# Mutating a nanobody against a Gp84-like domain

The surface covered by the nanobody was mostly β-sheet, together with adjoining loops, on a Gp84-like domain-containing protein from an unclassified Fromanvirus. All structures and binding effects here were computed rather than measured, and they may be mistaken.

Target sequence: MYQLTLTKHHDPDGTLVVTGDSITKLLEAMNEAADRHGYYTTWIEPRSHGNIFRLDDDTEPVGAWEVSKL

Starting nanobody: QVQLQESGGGLVQAGGSLRLSCAASGNVFNIVLTGWYRQAPGKERELVASIMSLGITYYADSVKGRFTISRDNAKNTVYLQMNSLKPEDTAVYYCAAIARLDGFIPGVLVPTKKYWGQGTQVTVSS

The predicted pose of the binder on its target:
């Protein structure tokens, strides 16, 4: 069981948490939702976390994501 | 249930340094994000810095390069190192943590709750 956490830097109260059995499926769902809402994601080694950017203004990240094992 | 206790505030001259500590107790493994906020008299509370469980940090523009947030997992404590302090940094500083609740359903958003400390005064004299 894995936990995905998404946060917006300027709105931490909007932090989202979801769980699932597959990291691949969690990240695919995150990236699909990000694309629908005008965002894209990157990762930082060792690929358990990364940044979230606005597609229309990617000068700085607007949020972050991380995956951890429960 | 998460409890937060701030410490390290005080009076310092401009250009000086302070280190704030935020010690967490209770369901500390449920914390997903810890942040420092500040509120000056007559102003709204504002986010200063935050740190996620795996160490991703964020800083407000007004403190970048001067403040550093860090975490000591063995002590369940988050620190705010404040260097090159200015009179404009004078405020009550609050620690806050966002924690997930228990009771997971795969694929369903897990509810979260925000917990606050009581605050610590930082006063920077010119």
């Amino acid at each position: 069981m894995y936990q995905l956490t998404l946060t917006k830097h300027h709105d931490p109260d909007g932090t989202l948490v979801v769980t699932g059995d597959s990291i691949t499926k969690l990240l695919e769902a995150m990236n699909e939702a990000a694309d629908r809402h005008g965002y894209y994601t990157t990762w930082i080694e060792p690929r358990s976390h990364g940044n979230i950017f606005r597609l229309d203004d990617d000068t700085e990240p607007v949020g972050a994501w991380e995956v951890s094992k429960l | 249930q998460v409890q937060l206790q701030e410490s390290g505030g005080g009076l310092v001259q401009a250009g000086g340094s302070l280190r704030l500590s935020c010690a967490a107790s209770g369901n500390v493994f449920n914390i997903v994000l810890t942040g420092w906020y500040r509120q000056a008299p007559g102003k709204e509370r504002e986010l200063v810095a935050s740190i996620m469980s795996l160490g991703i940090t964020y800083y407000a523009d007004s403190v970048k390069g001067r403040f550093t947030i860090s975490r000591d997992n063995a002590k369940n404590t988050v620190y705010l190192q404040m260097n090159s302090l200015k009179p404009e940094d004078t405020a009550v500083y609050y620690c806050a943590a966002i924690a997930r609740l228990d009771g997971f359903i795969p694929g369903v958003l897990v509810p979260t709750k925000k917990y606050w400390g009581q605050g610590t005064q930082v006063t920077v004299s010119s």

Numbering runs sequentially along each chain, without an antibody numbering scheme. In the starting model, the binder's CDR1 lay over target T5, T7, P12 and V17. CDR2 reached target H9, H10, H49, A64 and E66, while CDR3 ran alongside the strand carrying target V17 and T19, pairing with its backbone. Each round was compared with the parent sequence, the best design up to that point. All mutations were in the binder.

## Round 1: M to K at position 52, L to H at position 54

Carrying M to K at position 52 and L to H at position 54, the binder was predicted to hold the target far more weakly than the parent sequence did. In CDR2, M52 had rested against target T5, T7, A64 and E66, and L54 had touched E66 and hydrogen-bonded to it through the backbone. The variant could not be placed reliably. Burying a charged lysine may have been costly even near a glutamate, but the two mutations were not separated.

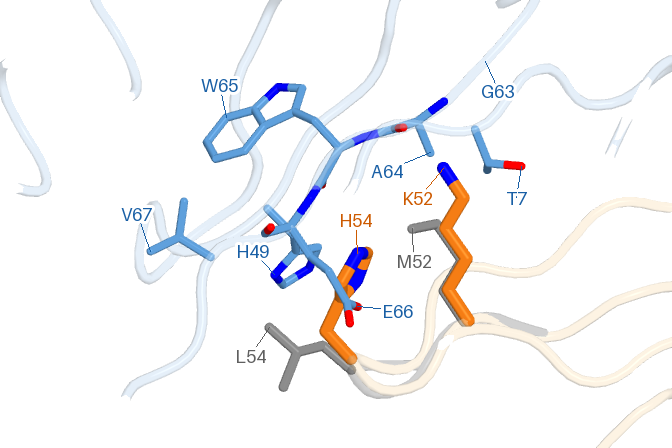
M to K at position 52 and L to H at position 54, laid onto the earlier design's pose near target T7, A64 and E66, with old side chains gray, new ones orange and target residues blue. Only one of the repeated predictions is pictured each time, with dashes for its possible hydrogen bonds; the description keeps to bonds found in a majority of the models.

## Round 2: V to I at position 32, T to A at position 112

The predicted effect of V to I at position 32 with T to A at position 112 was strongly negative. Binder V32 in CDR1 had touched target T5 and V17, and T112 in CDR3 had also touched V17. No trustworthy binding geometry emerged. Crowding from isoleucine or lost contact from alanine could each have disturbed the fit around target V17.

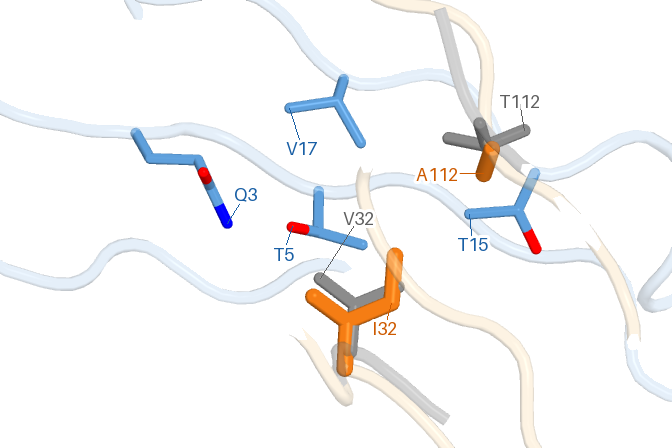
V to I at position 32 and T to A at position 112, near target T5, T15 and V17.

## Round 3: L to F at position 109

What L to F at position 109 produced was essentially unaltered predicted binding. This CDR3 residue lay against target L16 before and after. The ring apparently replaced one hydrophobic contact with another, and the starting design remained the parent.

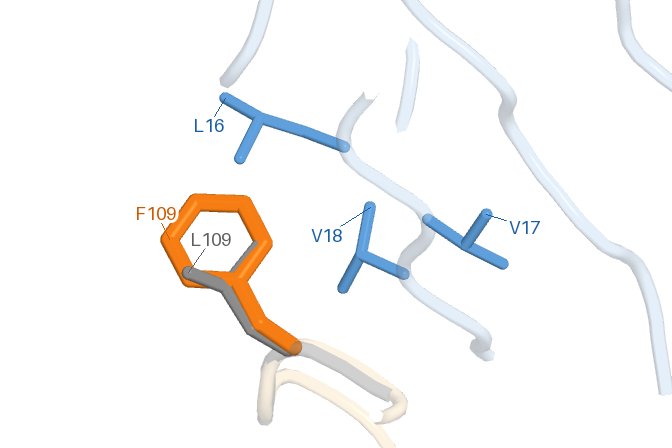
L to F at position 109, beside target L16, V17 and V18.

## Round 4: I to M at position 56

With I to M at position 56, the modelled interaction was stronger than the parent's. In CDR2, I56 had touched target H49 and A64. Methionine kept both, reached I44, G50 and E66, and formed a backbone hydrogen bond to E66. Binder G55 gained a backbone bond to E66 too, and M52 met target W65, although S53 lost its side-chain bond to E66. The flexible, unbranched methionine probably let the loop settle closer. This variant became the parent sequence.

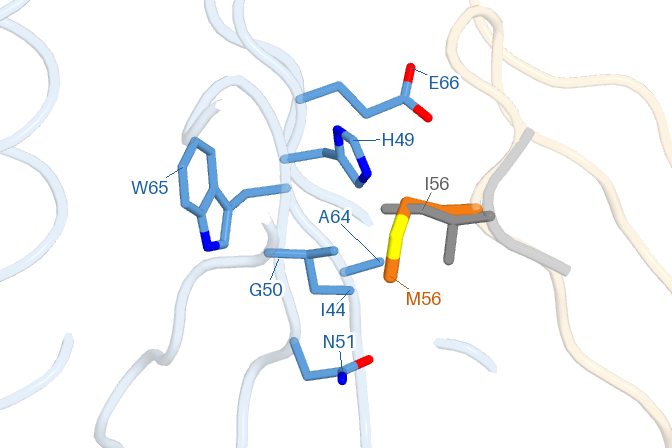
I to M at position 56, among target I44, H49, G50, A64 and E66.

## Round 5: L to F at position 109

On the new parent, the computed effect of L to F at position 109 was neutral. Phenylalanine kept leucine's contact with target L16 and extended to V18. That extra hydrophobic contact was evidently too little to matter, and the mutation was not kept.

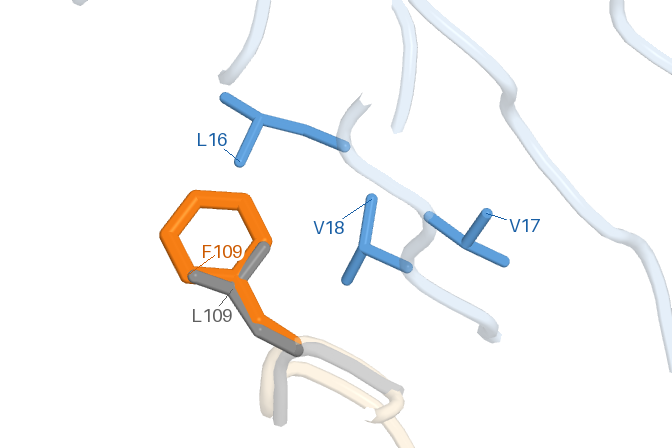
L to F at position 109, with target L16 and V18 nearby.

## Round 6: F to Y at position 104, L to F at position 109

Together, F to Y at position 104 and L to F at position 109 left predicted binding about where it was. In CDR3, tyrosine retained phenylalanine's contacts with target T19 and L70 and added M1, while F109 again touched target L16 and V18. Both mutations preserved large, mostly nonpolar side chains, which may explain the tolerance. Neither was kept.

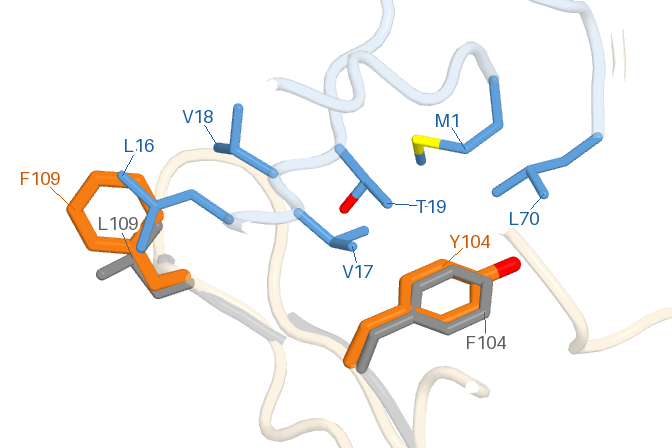
F to Y at position 104 and L to F at position 109, near target M1, L16, V18, T19 and L70.

## Round 7: V to Q at position 110

Carrying V to Q at position 110, the binder was expected to interact more weakly than the parent. This CDR3 residue kept its backbone pairing and contact with target V17, and glutamine also reached T19, so no lost contact explained the decline. Valine favors an extended backbone and offers a compact nonpolar surface, both plausibly better suited to lying beside a strand. Valine stayed.

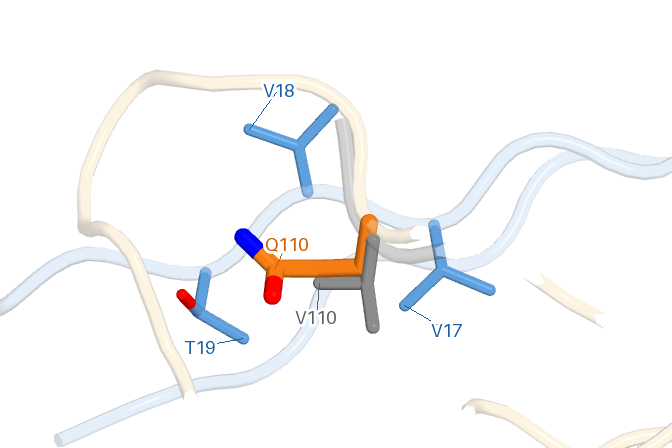
V to Q at position 110, alongside target V17, V18 and T19.

## Round 8: V to H at position 32

The effect of V to H at position 32 on modelled binding was severely negative. Valine had sat against target T5 and V17, whereas the histidine variant had no dependable placement. A larger, polar ring probably fitted poorly there. Together with round 2, this suggested little spare room, although only histidine was tested alone.

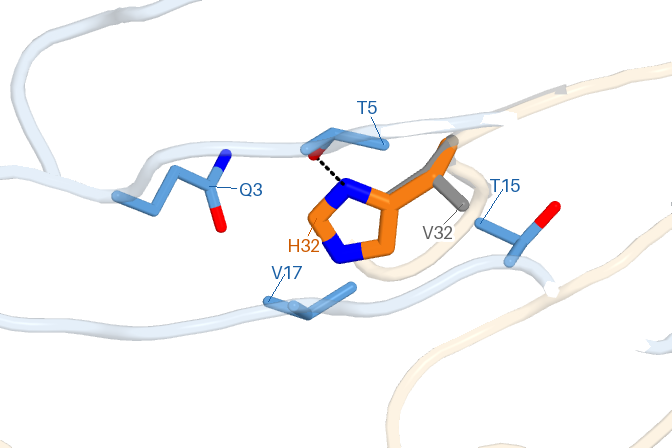
V to H at position 32, near target Q3, T5 and V17.

## Round 9: M to L at position 56

What M to L at position 56 produced was much weaker predicted binding. Leucine touched only target H49 and A64, giving up I44, G50 and E66, and the backbone bonds from binder positions 55 and 56 to E66 disappeared. Like the original isoleucine, leucine is branched and shorter than methionine, so reach and shape seemed to matter beyond hydrophobicity. Methionine stayed.

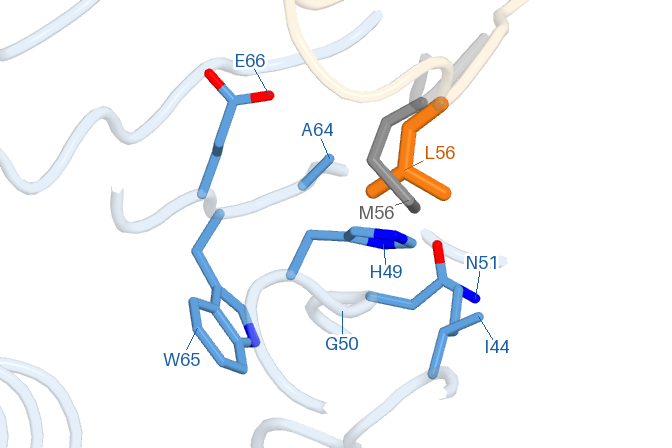
M to L at position 56, among target I44, H49, G50, A64 and E66.

## Round 10: S to L at position 53, F to Y at position 104

With S to L at position 53 and F to Y at position 104, the computed interaction roughly matched the parent's. Position 53 in CDR2 kept its backbone hydrogen bond to target E66, which needs no particular side chain. Tyrosine lay against target T19 and L70 as phenylalanine had. The parent sequence was unchanged.

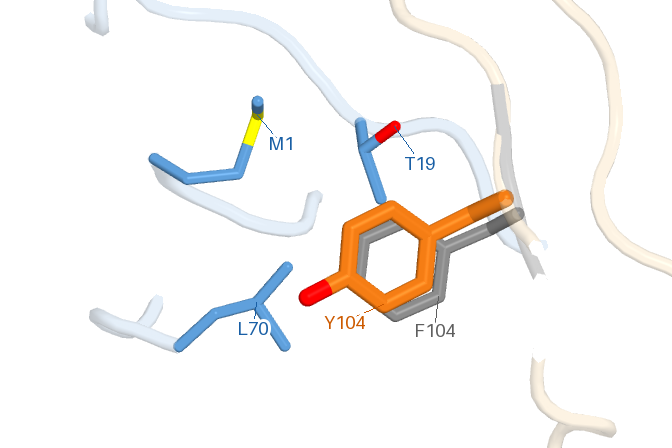
F to Y at position 104, near target M1, T19 and L70.

## Round 11: I to A at position 98

The predicted effect of I to A at position 98 was negative. This CDR3 residue still touched target T15, but its surroundings shifted. Binder L47, in the framework, moved from target P12 to H9, L54 lost target S48, and P106 lost target M1. Meanwhile, binder L109 reached target V18, and T112 paired with the backbone of target T15. Those gains did not compensate, perhaps because alanine left too little bulk beside the target loop. The mutation was dropped.

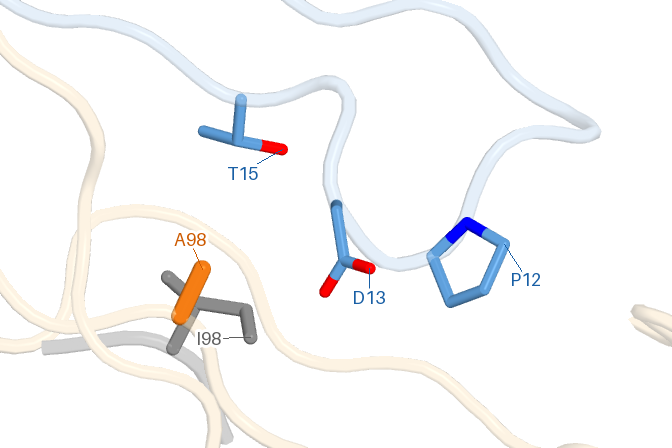
I to A at position 98, near target P12, D13 and T15.

## Round 12: S to N at position 53

S to N at position 53 produced tighter predicted binding. Asparagine made the same backbone hydrogen bond to target E66 as serine, so the contacts did not explain the gain. It may have stabilized the CDR2 turn, since asparagine readily adopts turn conformations. This variant, which also carried M56, became the parent sequence.

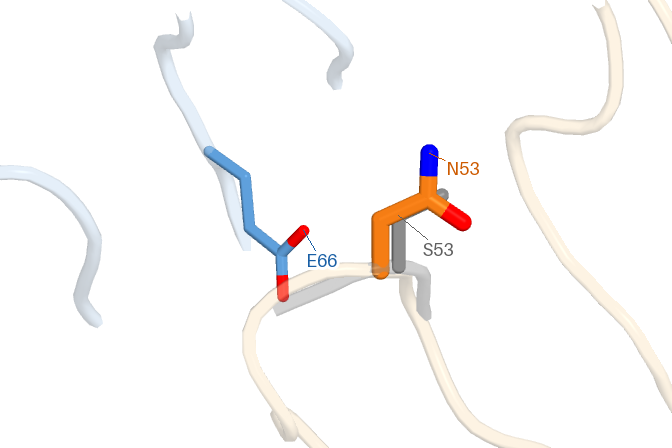
S to N at position 53, beside target E66.

## Round 13: L to F at position 109

Carrying L to F at position 109, the binder formed a modelled interaction on a par with that of the updated parent. The ring again added target V18 to the existing L16 contact. The change in CDR2 had apparently not altered this site's preferences, and leucine stayed.

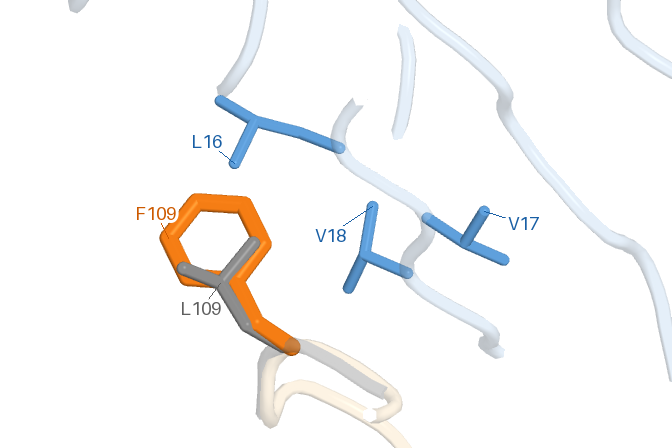
L to F at position 109, next to target L16, V17 and V18.

## Round 14: M to T at position 52, M to Y at position 56

The expected effect of M to T at position 52 with M to Y at position 56 was strongly negative. Threonine hydrogen-bonded to target E66 but abandoned T5, T7, A64 and W65. Tyrosine kept target A64, touched H9 and hydrogen-bonded to N51, but lost I44, H49, G50 and E66. The backbone bonds from binder positions 55 and 56 to E66 vanished, as did a salt bridge from binder K64 to target E60. The new polar bonds seemed a poor exchange for the methionines' broad contact, though neither mutation could be blamed individually.

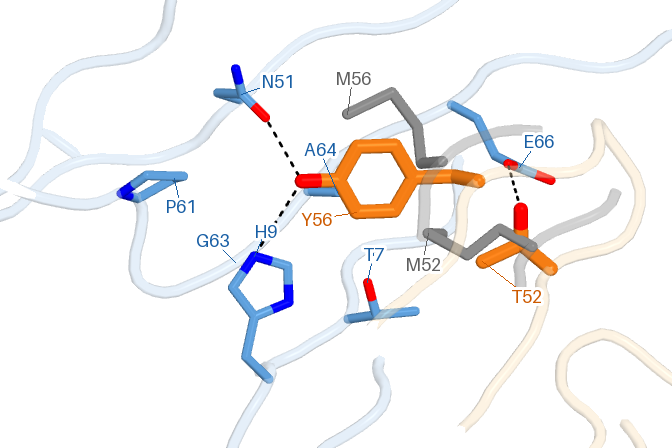
M to T at position 52 and M to Y at position 56, near target T7, H9, N51, A64 and E66.

## Round 15: V to Q at position 110

On this parent, V to Q at position 110 produced weaker predicted binding. Glutamine preserved the pairing with target V17 and added T19, while binder F104 gained target M1. As in round 7, extra contacts brought no benefit, consistent with a preference for valine's shape and nonpolar character.

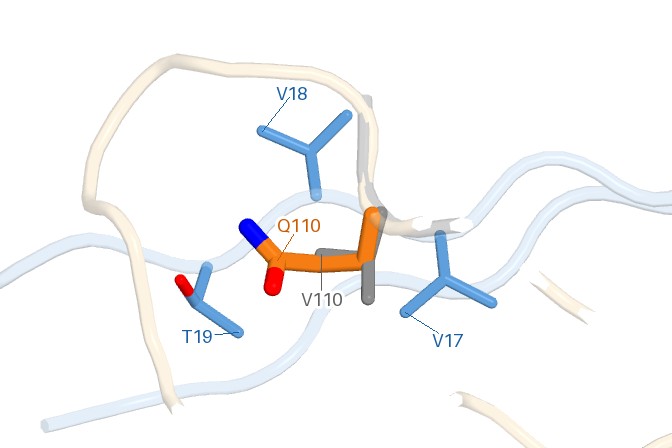
V to Q at position 110, next to target V17 and T19.

## Round 16: F to Y at position 104

With F to Y at position 104 alone, the computed interaction was about as strong as the parent's. The ring stayed against target T19 and L70 and also touched M1. The added hydroxyl made no hydrogen bond to the target, which may be why it offered nothing. Phenylalanine stayed.

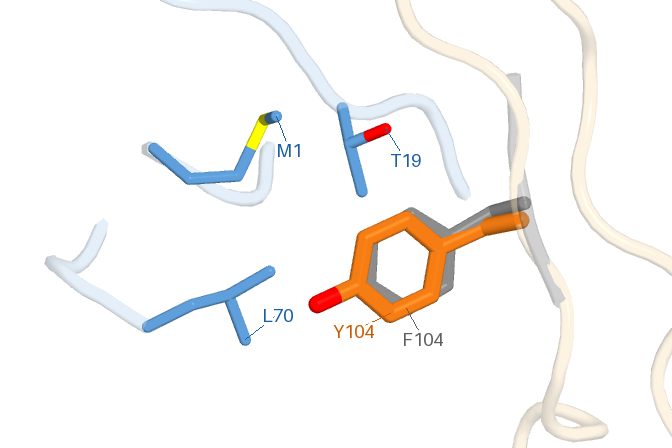
F to Y at position 104, beside target M1, T19 and L70.

## Round 17: I to Q at position 98, L to F at position 109

The predicted effect of I to Q at position 98 with L to F at position 109 was positive. Glutamine kept target P12 but released T15, which binder T112 now engaged through backbone pairing, a side-chain hydrogen bond and direct contact. F109 reached beyond target L16 to L6, V18 and the helical A29. Binder P106 lost target M1, and the bridge from binder K64 to target E60 was lost.

Phenylalanine alone had been neutral on this parent, so glutamine probably contributed, perhaps by letting CDR3 seat the ring deeper. Unlike alanine, it retained bulk at position 98, but it was never tested alone. Both mutations were kept.

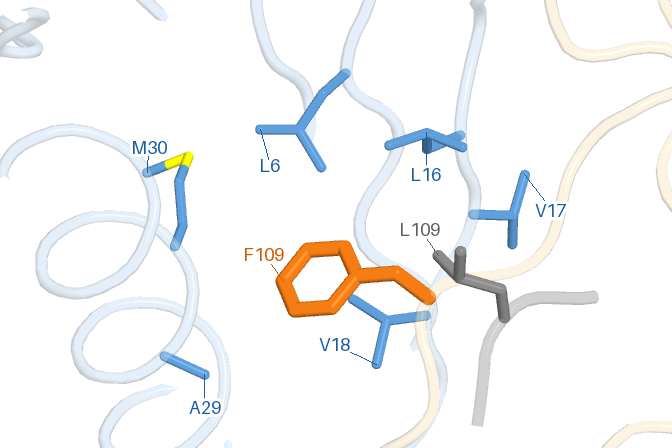
L to F at position 109, among target L6, L16, V18 and A29.

## The resulting design

The best design carried S to N at position 53, I to M at position 56, I to Q at position 98 and L to F at position 109. Its predicted binding was far better than the starting nanobody's, and its interface was modelled with confidence.

Final sequence: QVQLQESGGGLVQAGGSLRLSCAASGNVFNIVLTGWYRQAPGKERELVASIMNLGMTYYADSVKGRFTISRDNAKNTVYLQMNSLKPEDTAVYYCAAQARLDGFIPGVFVPTKKYWGQGTQVTVSS

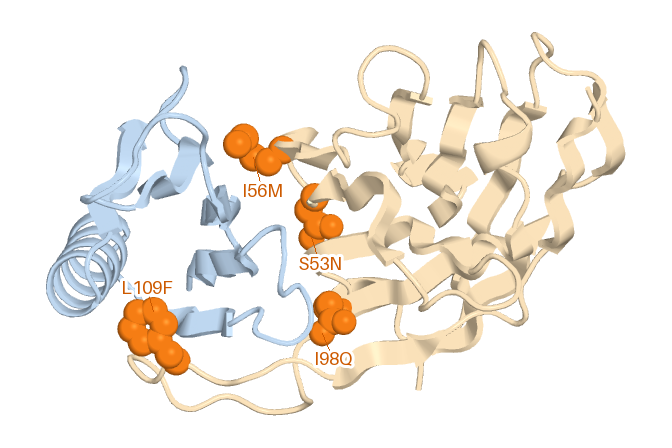
The final complex, with the target pale blue, the binder pale orange and side chains that differ from the start as orange spheres.

## What the predictions favored at this target

In CDR2, the predictions favored backbone hydrogen bonds from binder positions 53 to 56 to target E66, with asparagine at 53. Position 56 did best with long, flexible methionine reaching target I44, H49 and G50. Binder M52 covered the neighboring sheet and was replaced only in paired mutations, both strongly unfavorable.

In CDR3, they favored backbone pairing from binder G107, V110 and T112 to target T19, V17 and T15, with small nonpolar valines at binder positions 32 and 110 against target V17. Either phenylalanine or tyrosine served at 104, while phenylalanine at 109 accompanied a gain only alongside glutamine at 98. The hydrogen bond from binder R100 to target Q3 and the salt bridge from binder K114 to target D13 were present in both the starting and final designs but went untested.

The predictions argued against histidine at 32, leucine at 56, alanine at 98 and glutamine at 110, and against trading close nonpolar fit for isolated polar contacts.